User: An aspartate sits among the hydrophobic side chains lining a pocket in our target, steroid Delta-isomerase from Comamonas testosteroni.

Target sequence: MNTPEHMTAVVQRYVAALNAGDLDGIVALFADDATVEDPVGSEPRSGTAAIREFYANSLKLPLAVELTQEVRAVANEAAFAFTVSFEYQGRKTVVAPIDHFRFNGAGKVVSMRALFGEKNIHAGA

Starting nanobody: EVQLVESGGGLVQPGGSLTLSCAASGFLPGVILLAWYRQAPGKKRELVAGINSEGRTRYMDSVKGRFTISRDNAKNSVYLQMNSLRAEDTAVYYCARQDLLSSLGLLEIHWGQGTLVTVSS

Co-folded model of the target and the binder:
Amino acid sequence: MNTPEHMTAVVQRYVAALNAGDLDGIVALFADDATVEDPVGSEPRSGTAAIREFYANSLKLPLAVELTQEVRAVANEAAFAFTVSFEYQGRKTVVAPIDHFRFNGAGKVVSMRALFGEKNIHAGA
Amino acid sequence: EVQLVESGGGLVQPGGSLTLSCAASGFLPGVILLAWYRQAPGKKRELVAGINSEGRTRYMDSVKGRFTISRDNAKNSVYLQMNSLRAEDTAVYYCARQDLLSSLGLLEIHWGQGTLVTVSS
């Protein structure tokens, strides 16, 4: 059974692993048959190999990731608001998505969906 | 997949005007930068004008005051109004779109096929 404490801890480990560039730590949170849909509406990445590739590509730029509100964790699901900051070619960008995790009976993430749109992208000068 | 289609190029006399258009189609998760580049024969492709996700604009020095970039979010389109055209503005103009493909900083730049602008007497 997924307690709110367990699910919140998984979210916190996800954020910490992103900040650390810890690819193995990220992938370990997911079930073998998990999906990652980022952004919502794109083709989901399915299975460990595809998920590892997605996060490996994401970590090519150093990311600063910060939770901006308490994690909402109930039943077998968690949702969290956070920011992702990075710099590319001298332009600083902040993305403010909301992610949703669904957990399986073993306490692994089986589905990740990231919600953001243009209003959640703040690109600097 | 994102696809960009430019239009509006052509032959124009010095001092004339043209409006270039670029329409985006496909899945459009989020834009960081919309831009127009140009490339004259034997020269490097150069940024002409850009407009970012928050509407801030940037122009190369030689076009400031003559060119205006704008966007229409409802039509997923970016425009370049070119006034007071000069012979040195002759080039192939390319629409470019830098997209954010994920919440985690996956970036991709997409280019149009180009539209020729010729400024000649």
């Amino acid at each position: 059974m997924n307690t709110p404490e367990h699910m919140t801890a998984v979210v916190q480990r996800y954020v910490a692993a992103l900040n650390a560039g810890d690819l193995d730590g990220i992938v370990a949170l997911f079930a073998d048959d998990a999906t990652v849909e980022d952004p919502v509406g794109s083709e989901p990445r399915s299975g460990t190999a595809a998920i590892r590739e997605f996060y490996a590509n994401s970590l090519k730029l150093p990311l600063a990731v910060e939770l901006t509100q308490e994690v909402r964790a109930v039943a077998n699901e968690a949702a969290f608001a956070f920011t992702v900051s990075f710099e590319y070619q001298g332009r600083k960008t902040v993305v403010a998505p909301i992610d949703h995790f669904r957990f399986n009976g073993a306490g692994k993430v089986v589905s990740m969906r990231a919600l953001f749109g243009e209003k959640n992208i703040h690109a600097g000068a | 997949e994102v696809q960009l289609v430019e239009s509006g190029g052509g032959l124009v006399q010095p001092g004339g005007s043209l409006t270039l258009s670029c329409a985006a189609s496909g899945f459009l998760p989020g834009v960081i930068l919309l831009a127009w580049y140009r490339q004259a024969p034997g020269k490097k492709r150069e940024l002409v004008a850009g407009i970012n996700s928050e509407g801030r604009t940037r122009y190369m020095d030689s076009v400031k005051g003559r060119f205006t970039i704008s966007r229409d979010n409802a039509k997923n389109s970016v425009y370049l109004q070119m006034n007071s055209l000069r012979a040195e503005d002759t080039a192939v103009y390319y629409c470019a779109r830098q997209d954010l493909l994920s919440s985690l900083g996956l970036l991709e730049i997409h280019w149009g096929q180009g539209t020729l602008v010729t400024v000649s007497s």

How do they meet?

Reply: All structures and outcomes here are computed predictions, untested by experiment. The nanobody's CDR3 enters the pocket, where Ser103 hydrogen-bonds to that aspartate, target Asp38, and Leu104 nestles against target Leu18, Phe54 and Tyr55. CDR2 meets the target's C-terminal tail. Each step mutates the reference, the best nanobody so far.

User: What do Phe27→Tyr, Leu33→Gln and Leu104→Ser do?

Reply: Predicted binding is essentially unchanged, so the reference stays. Ser104 trades hydrophobic packing for a hydrogen bond to target Ser58. In CDR1, Tyr27 loosens from target Pro39, while Gln33 bonds to target Arg91, perhaps compensating.

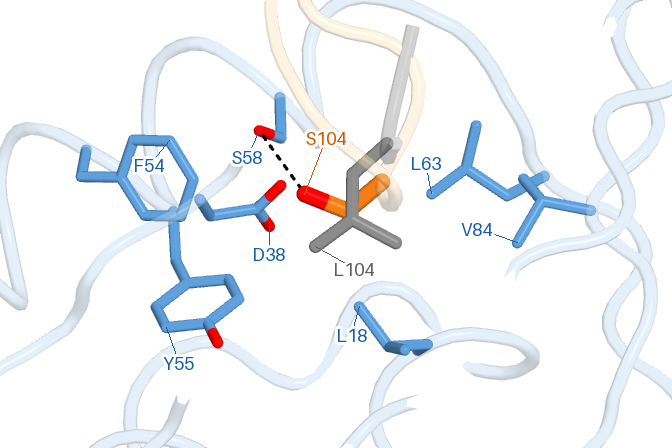
Leu104→Ser near target Leu18, Phe54 and Ser58, with the old side chain gray, the new orange and the target blue. Here and below, any dashes link polar atoms that lie close in one sampled model; a bond that most other predictions lack is treated as absent in the text.

User: And Phe27→His, Arg56→Thr and Ser103→Tyr?

Reply: The predicted effect is negative. Tyr103 reaches target Tyr14 and Asp99 but loses serine's side-chain bond to target Asp38, and His27 makes no lasting contact. Binder Leu100 and Leu104 lose some packing, suggesting that the ring displaces CDR3.

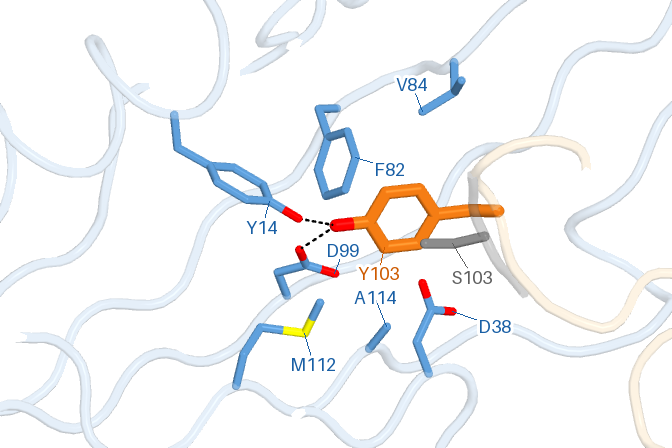
Ser103→Tyr among target Tyr14, Asp38 and Asp99.

User: What about Ser53→Asn, Arg58→Asn and Gln98→Glu?

Reply: Predicted binding is slightly improved, making this the reference. In CDR2, Asn53 hydrogen-bonds to the backbone of target Ile121, and Asn58 removes a positive charge near target Arg91. CDR3's Glu98 forms a salt bridge with that arginine. Better charge matching may help, although binder Arg71 loses its bridge to target Glu118.

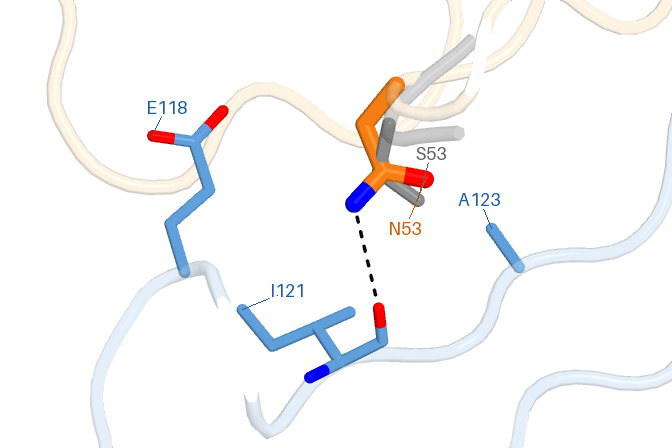
Ser53→Asn beside target Glu118, Ile121 and Ala123.

User: How do Asn53→Leu and Gly105→Ile fare?

Reply: The calculation disfavors them. Ile105 adds packing against target Leu63, Val84 and Phe86, but Leu53 cannot make asparagine's hydrogen bond. Either that loss or crowding in CDR3 could be responsible.

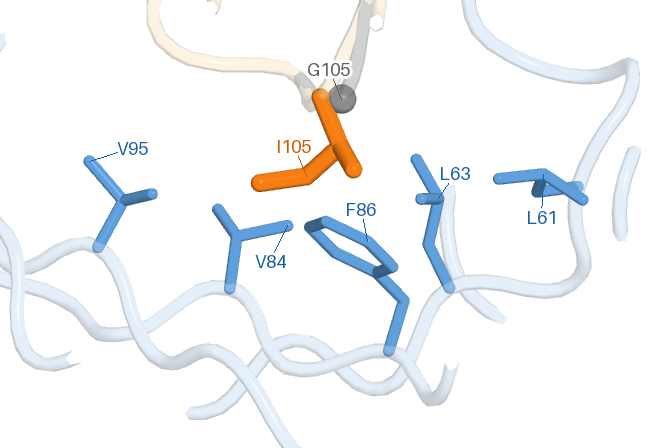
Gly105→Ile near target Leu63, Val84 and Phe86.

User: Leu100→Lys, Gly105→Met and Leu107→Trp?

Reply: The predicted effect is about neutral, and the reference stands. Lys100 still lies against target Phe86 and Ile121, and Trp107 against target Phe86 and Tyr88. Met105 adds contact with the helix bearing target Phe54, without net benefit.

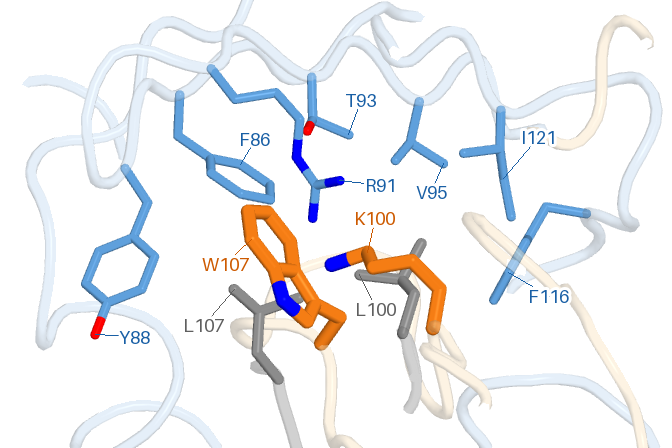
Leu100→Lys and Leu107→Trp around target Phe86, Tyr88 and Ile121.

User: What follows from Arg56→Gly, Ser102→Asn and Leu106→Glu?

Reply: Predicted binding hardly moves, so none is kept. Asn102 adds a hydrogen bond to target Ser58, Glu106 preserves contact with target Asn57, and binder Arg56 has little contact to lose.

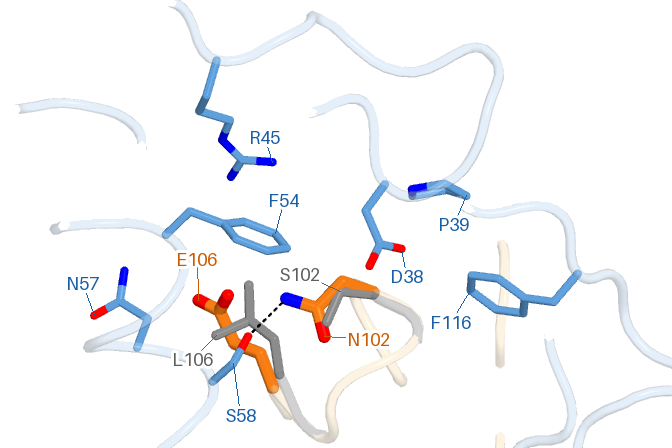
Ser102→Asn and Leu106→Glu near target Phe54, Asn57 and Ser58.

User: And Asn53→Ile, Thr57→Trp and Ser103→Lys?

Reply: Predicted binding is reduced. Lys103 forms salt bridges with target Asp38 and Asp99, which may not repay the cost of burying a charge. Ile53 also forfeits the bond to target Ile121, and Trp57 finds no stable partner.

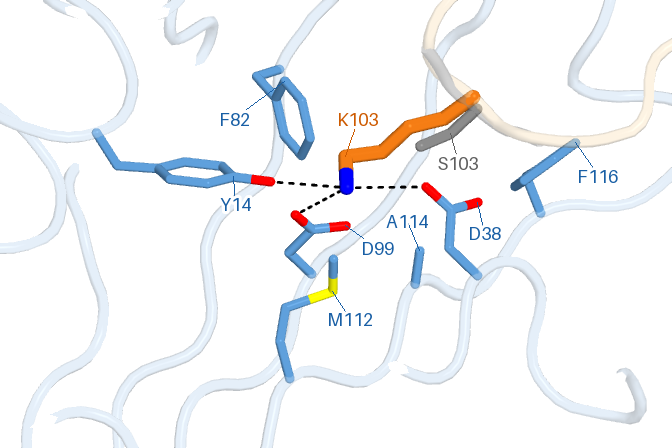
Ser103→Lys among target Tyr14, Asp38 and Asp99.

User: What about Ser103→His with Leu104→Ser?

Reply: This pair is disfavored by the calculation. His103 bonds to target Asp38 and Asp99, but Ser104 only grazes the hydrophobic wall that leucine covers. The earlier set containing Ser104 is neutral, which casts some suspicion on histidine.

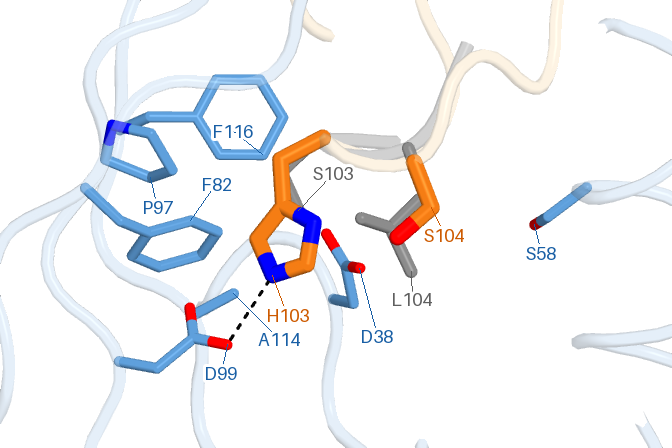
Ser103→His and Leu104→Ser near target Asp38, Ser58 and Asp99.

User: Gly30→Phe and Leu33→Phe?

Reply: Predicted binding is greatly improved, and this becomes the reference. Where glycine has no lasting contact, CDR1's Phe30 lies against target Pro39, Phe116, Gly117, Glu118 and Ile121. Phe33, like leucine, rests on target Arg91. Covering the largely nonpolar patch with Phe30 is a plausible cause, though neither mutation appears alone.

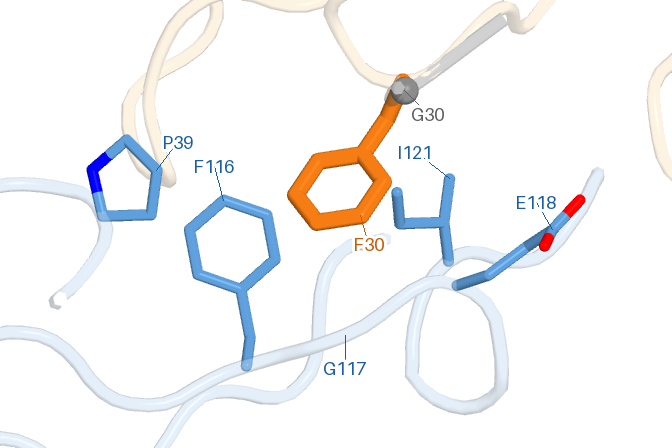
Gly30→Phe beside target Pro39, Phe116 and Ile121.

User: How about Leu101→Asn, Ser103→Leu and Leu104→Ile?

Reply: The predicted effect is strongly negative. Leu103 gives up serine's hydrogen bonds to target Asp38 and lies against target Phe54, while Ile104's backbone takes up the aspartate. This suggests that CDR3 slips out of register. Binder position 101 stays marginal.

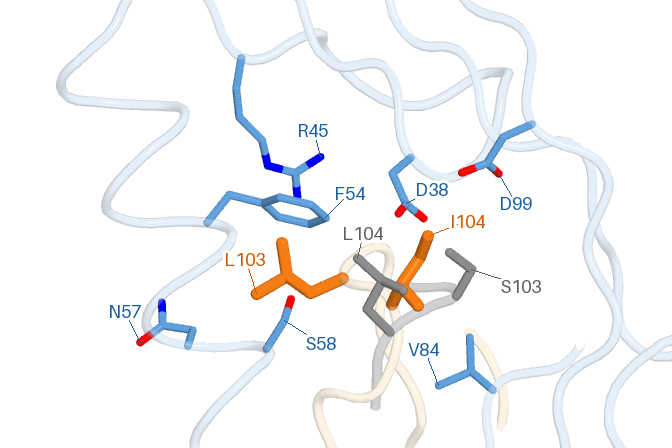
Ser103→Leu and Leu104→Ile near target Asp38, Phe54 and Val84.

User: Gly105→Ala, Leu107→Ile and Glu108→Leu?

Reply: The calculation shows no clear preference, so the reference holds. Ala105 gains contact with target Phe86, Ile107 keeps target Phe86 and Tyr88 but loses Leu61, and binder position 108 stays off the interface.

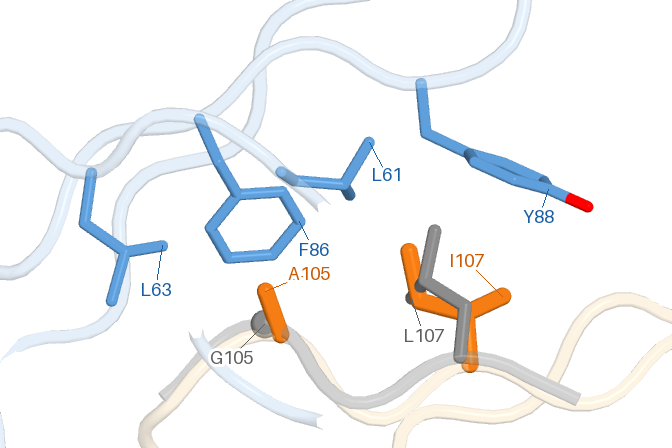
Gly105→Ala and Leu107→Ile beside target Leu61, Phe86 and Tyr88.

User: What if Ser102→Asn accompanies Gly105→Ala?

Reply: Predicted binding stays level, and neither is kept. Asn102 bonds to target Ser58 and Ala105 meets target Phe86, but binder Leu104 loses target Phe54, possibly offsetting them.

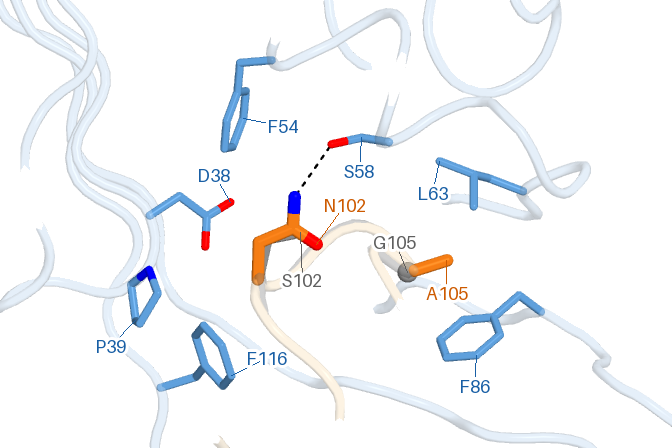
Ser102→Asn and Gly105→Ala near target Phe54, Ser58 and Phe86.

User: And Asn52→Ser, Gly105→Ala and Leu107→Ile?

Reply: Predicted binding is about unchanged, as is the reference. CDR2's Ser52 fits closer to the tail than asparagine, bonding to the backbone of target Ala123. Binder Glu54 loses its own bond there, so this may be an even exchange.

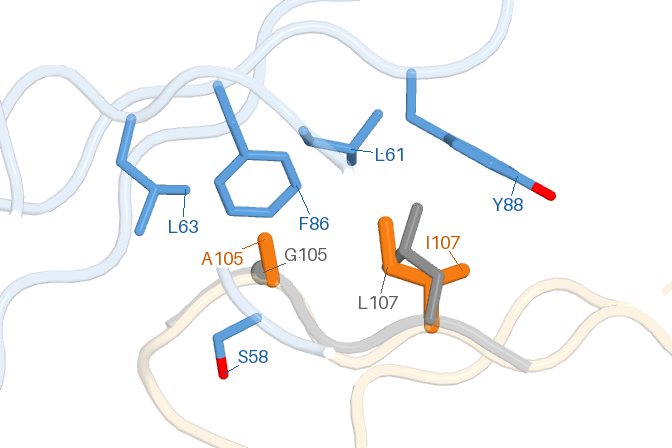
Gly105→Ala and Leu107→Ile near target Leu63, Phe86 and Tyr88.

User: Asn52→Ser, Gly105→Ala and Ile109→Glu?

Reply: The predicted effect is positive, giving a new reference. Ser52 and Ala105 repeat their contacts, while CDR3's Glu109 keeps isoleucine's packing and adds hydrogen bonds to target Tyr88 and Gln89. Comparison with the previous step points to Glu109, though retaining Leu107 may also matter.

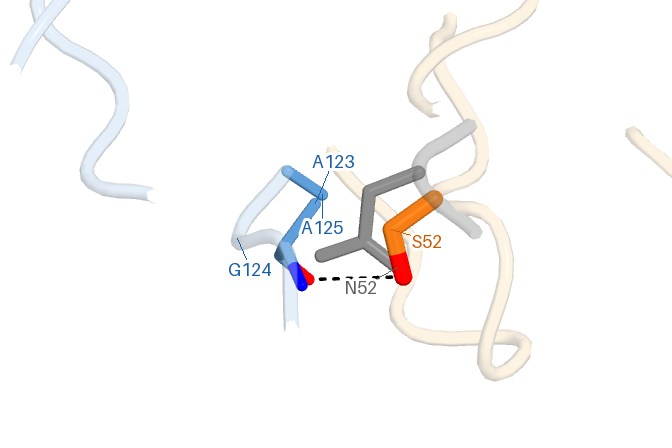
Asn52→Ser beside target Ala123, Gly124 and Ala125.

User: What do Glu54→Gln, Ala105→Ile and Glu109→Leu do?

Reply: They sharply reduce predicted binding. Leu109 loses the bonds to target Tyr88 and Gln89, whereas Gln54 retains the one to target His122. Ile105 extends to target Leu63 and Val84, so crowding may compound the polar loss.

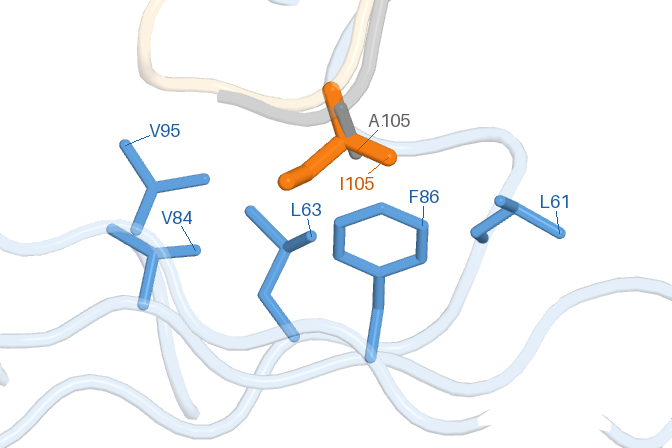
Ala105→Ile among target Leu63, Val84 and Phe86.

User: And Phe33→Ile with Ser102→Asn?

Reply: The calculation disfavors this pair. Ile33 keeps target Arg91 but loses Ala125, and binder Ser52 and Asn53 lose tail contacts too. Asn102 bonds to target Ser58 as it does in the neutral steps, making removal of the ring the likelier cause.

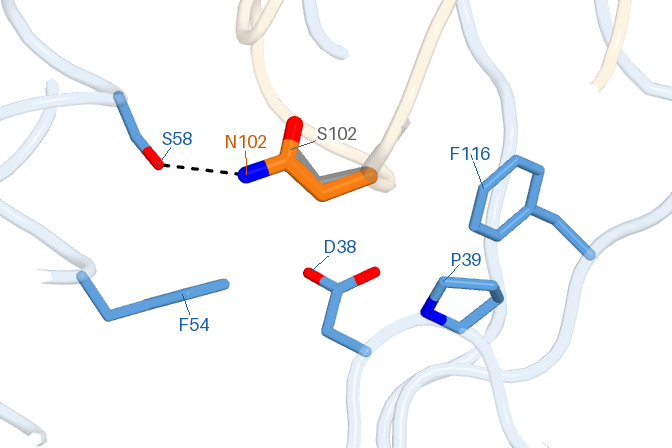
Ser102→Asn near target Asp38, Phe54 and Ser58.

User: Which design is best overall?

Reply: The one carrying Gly30→Phe, Leu33→Phe, Asn52→Ser, Ser53→Asn, Arg58→Asn, Gln98→Glu, Gly105→Ala and Ile109→Glu. Its predicted binding is greatly improved over the start, and its interface is modelled with confidence.

Final sequence: EVQLVESGGGLVQPGGSLTLSCAASGFLPFVIFLAWYRQAPGKKRELVAGISNEGRTNYMDSVKGRFTISRDNAKNSVYLQMNSLRAEDTAVYYCAREDLLSSLALLEEHWGQGTLVTVSS

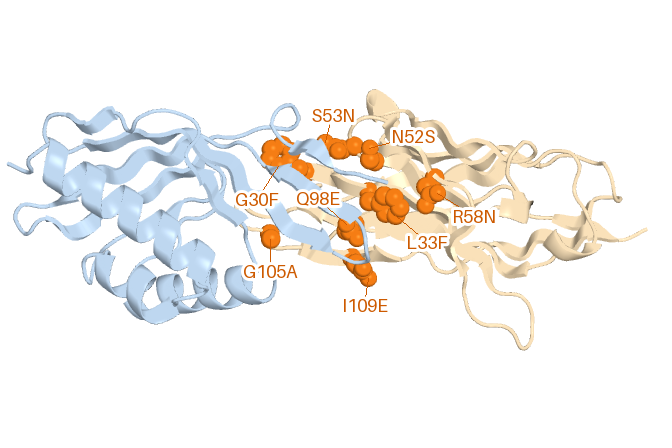
The final complex, with the target pale blue, the binder pale orange and the mutated side chains as orange spheres.

User: What does this target want from a binder?

Reply: In the pocket, the predictions favor a small, polar Ser103 at target Asp38, with hydrophobic Leu100, Leu104, Ala105 and Leu107 along the walls. Outside it, they favor aromatic rings in CDR1, with Phe30 against target Phe116 and Ile121 and Phe33 against target Arg91 and Ala125. Short, polar Ser52 and Asn53 suit the tail's backbone, while acidic Glu98 and Glu109 complement target Tyr88, Gln89 and Arg91.

Because the mutations come in groups, individual roles remain inferences. Still, the predictions argue against larger side chains at binder position 103, isoleucine at 105 or 33, and aliphatic replacements for Asn53 or Glu109, even when the change adds contacts.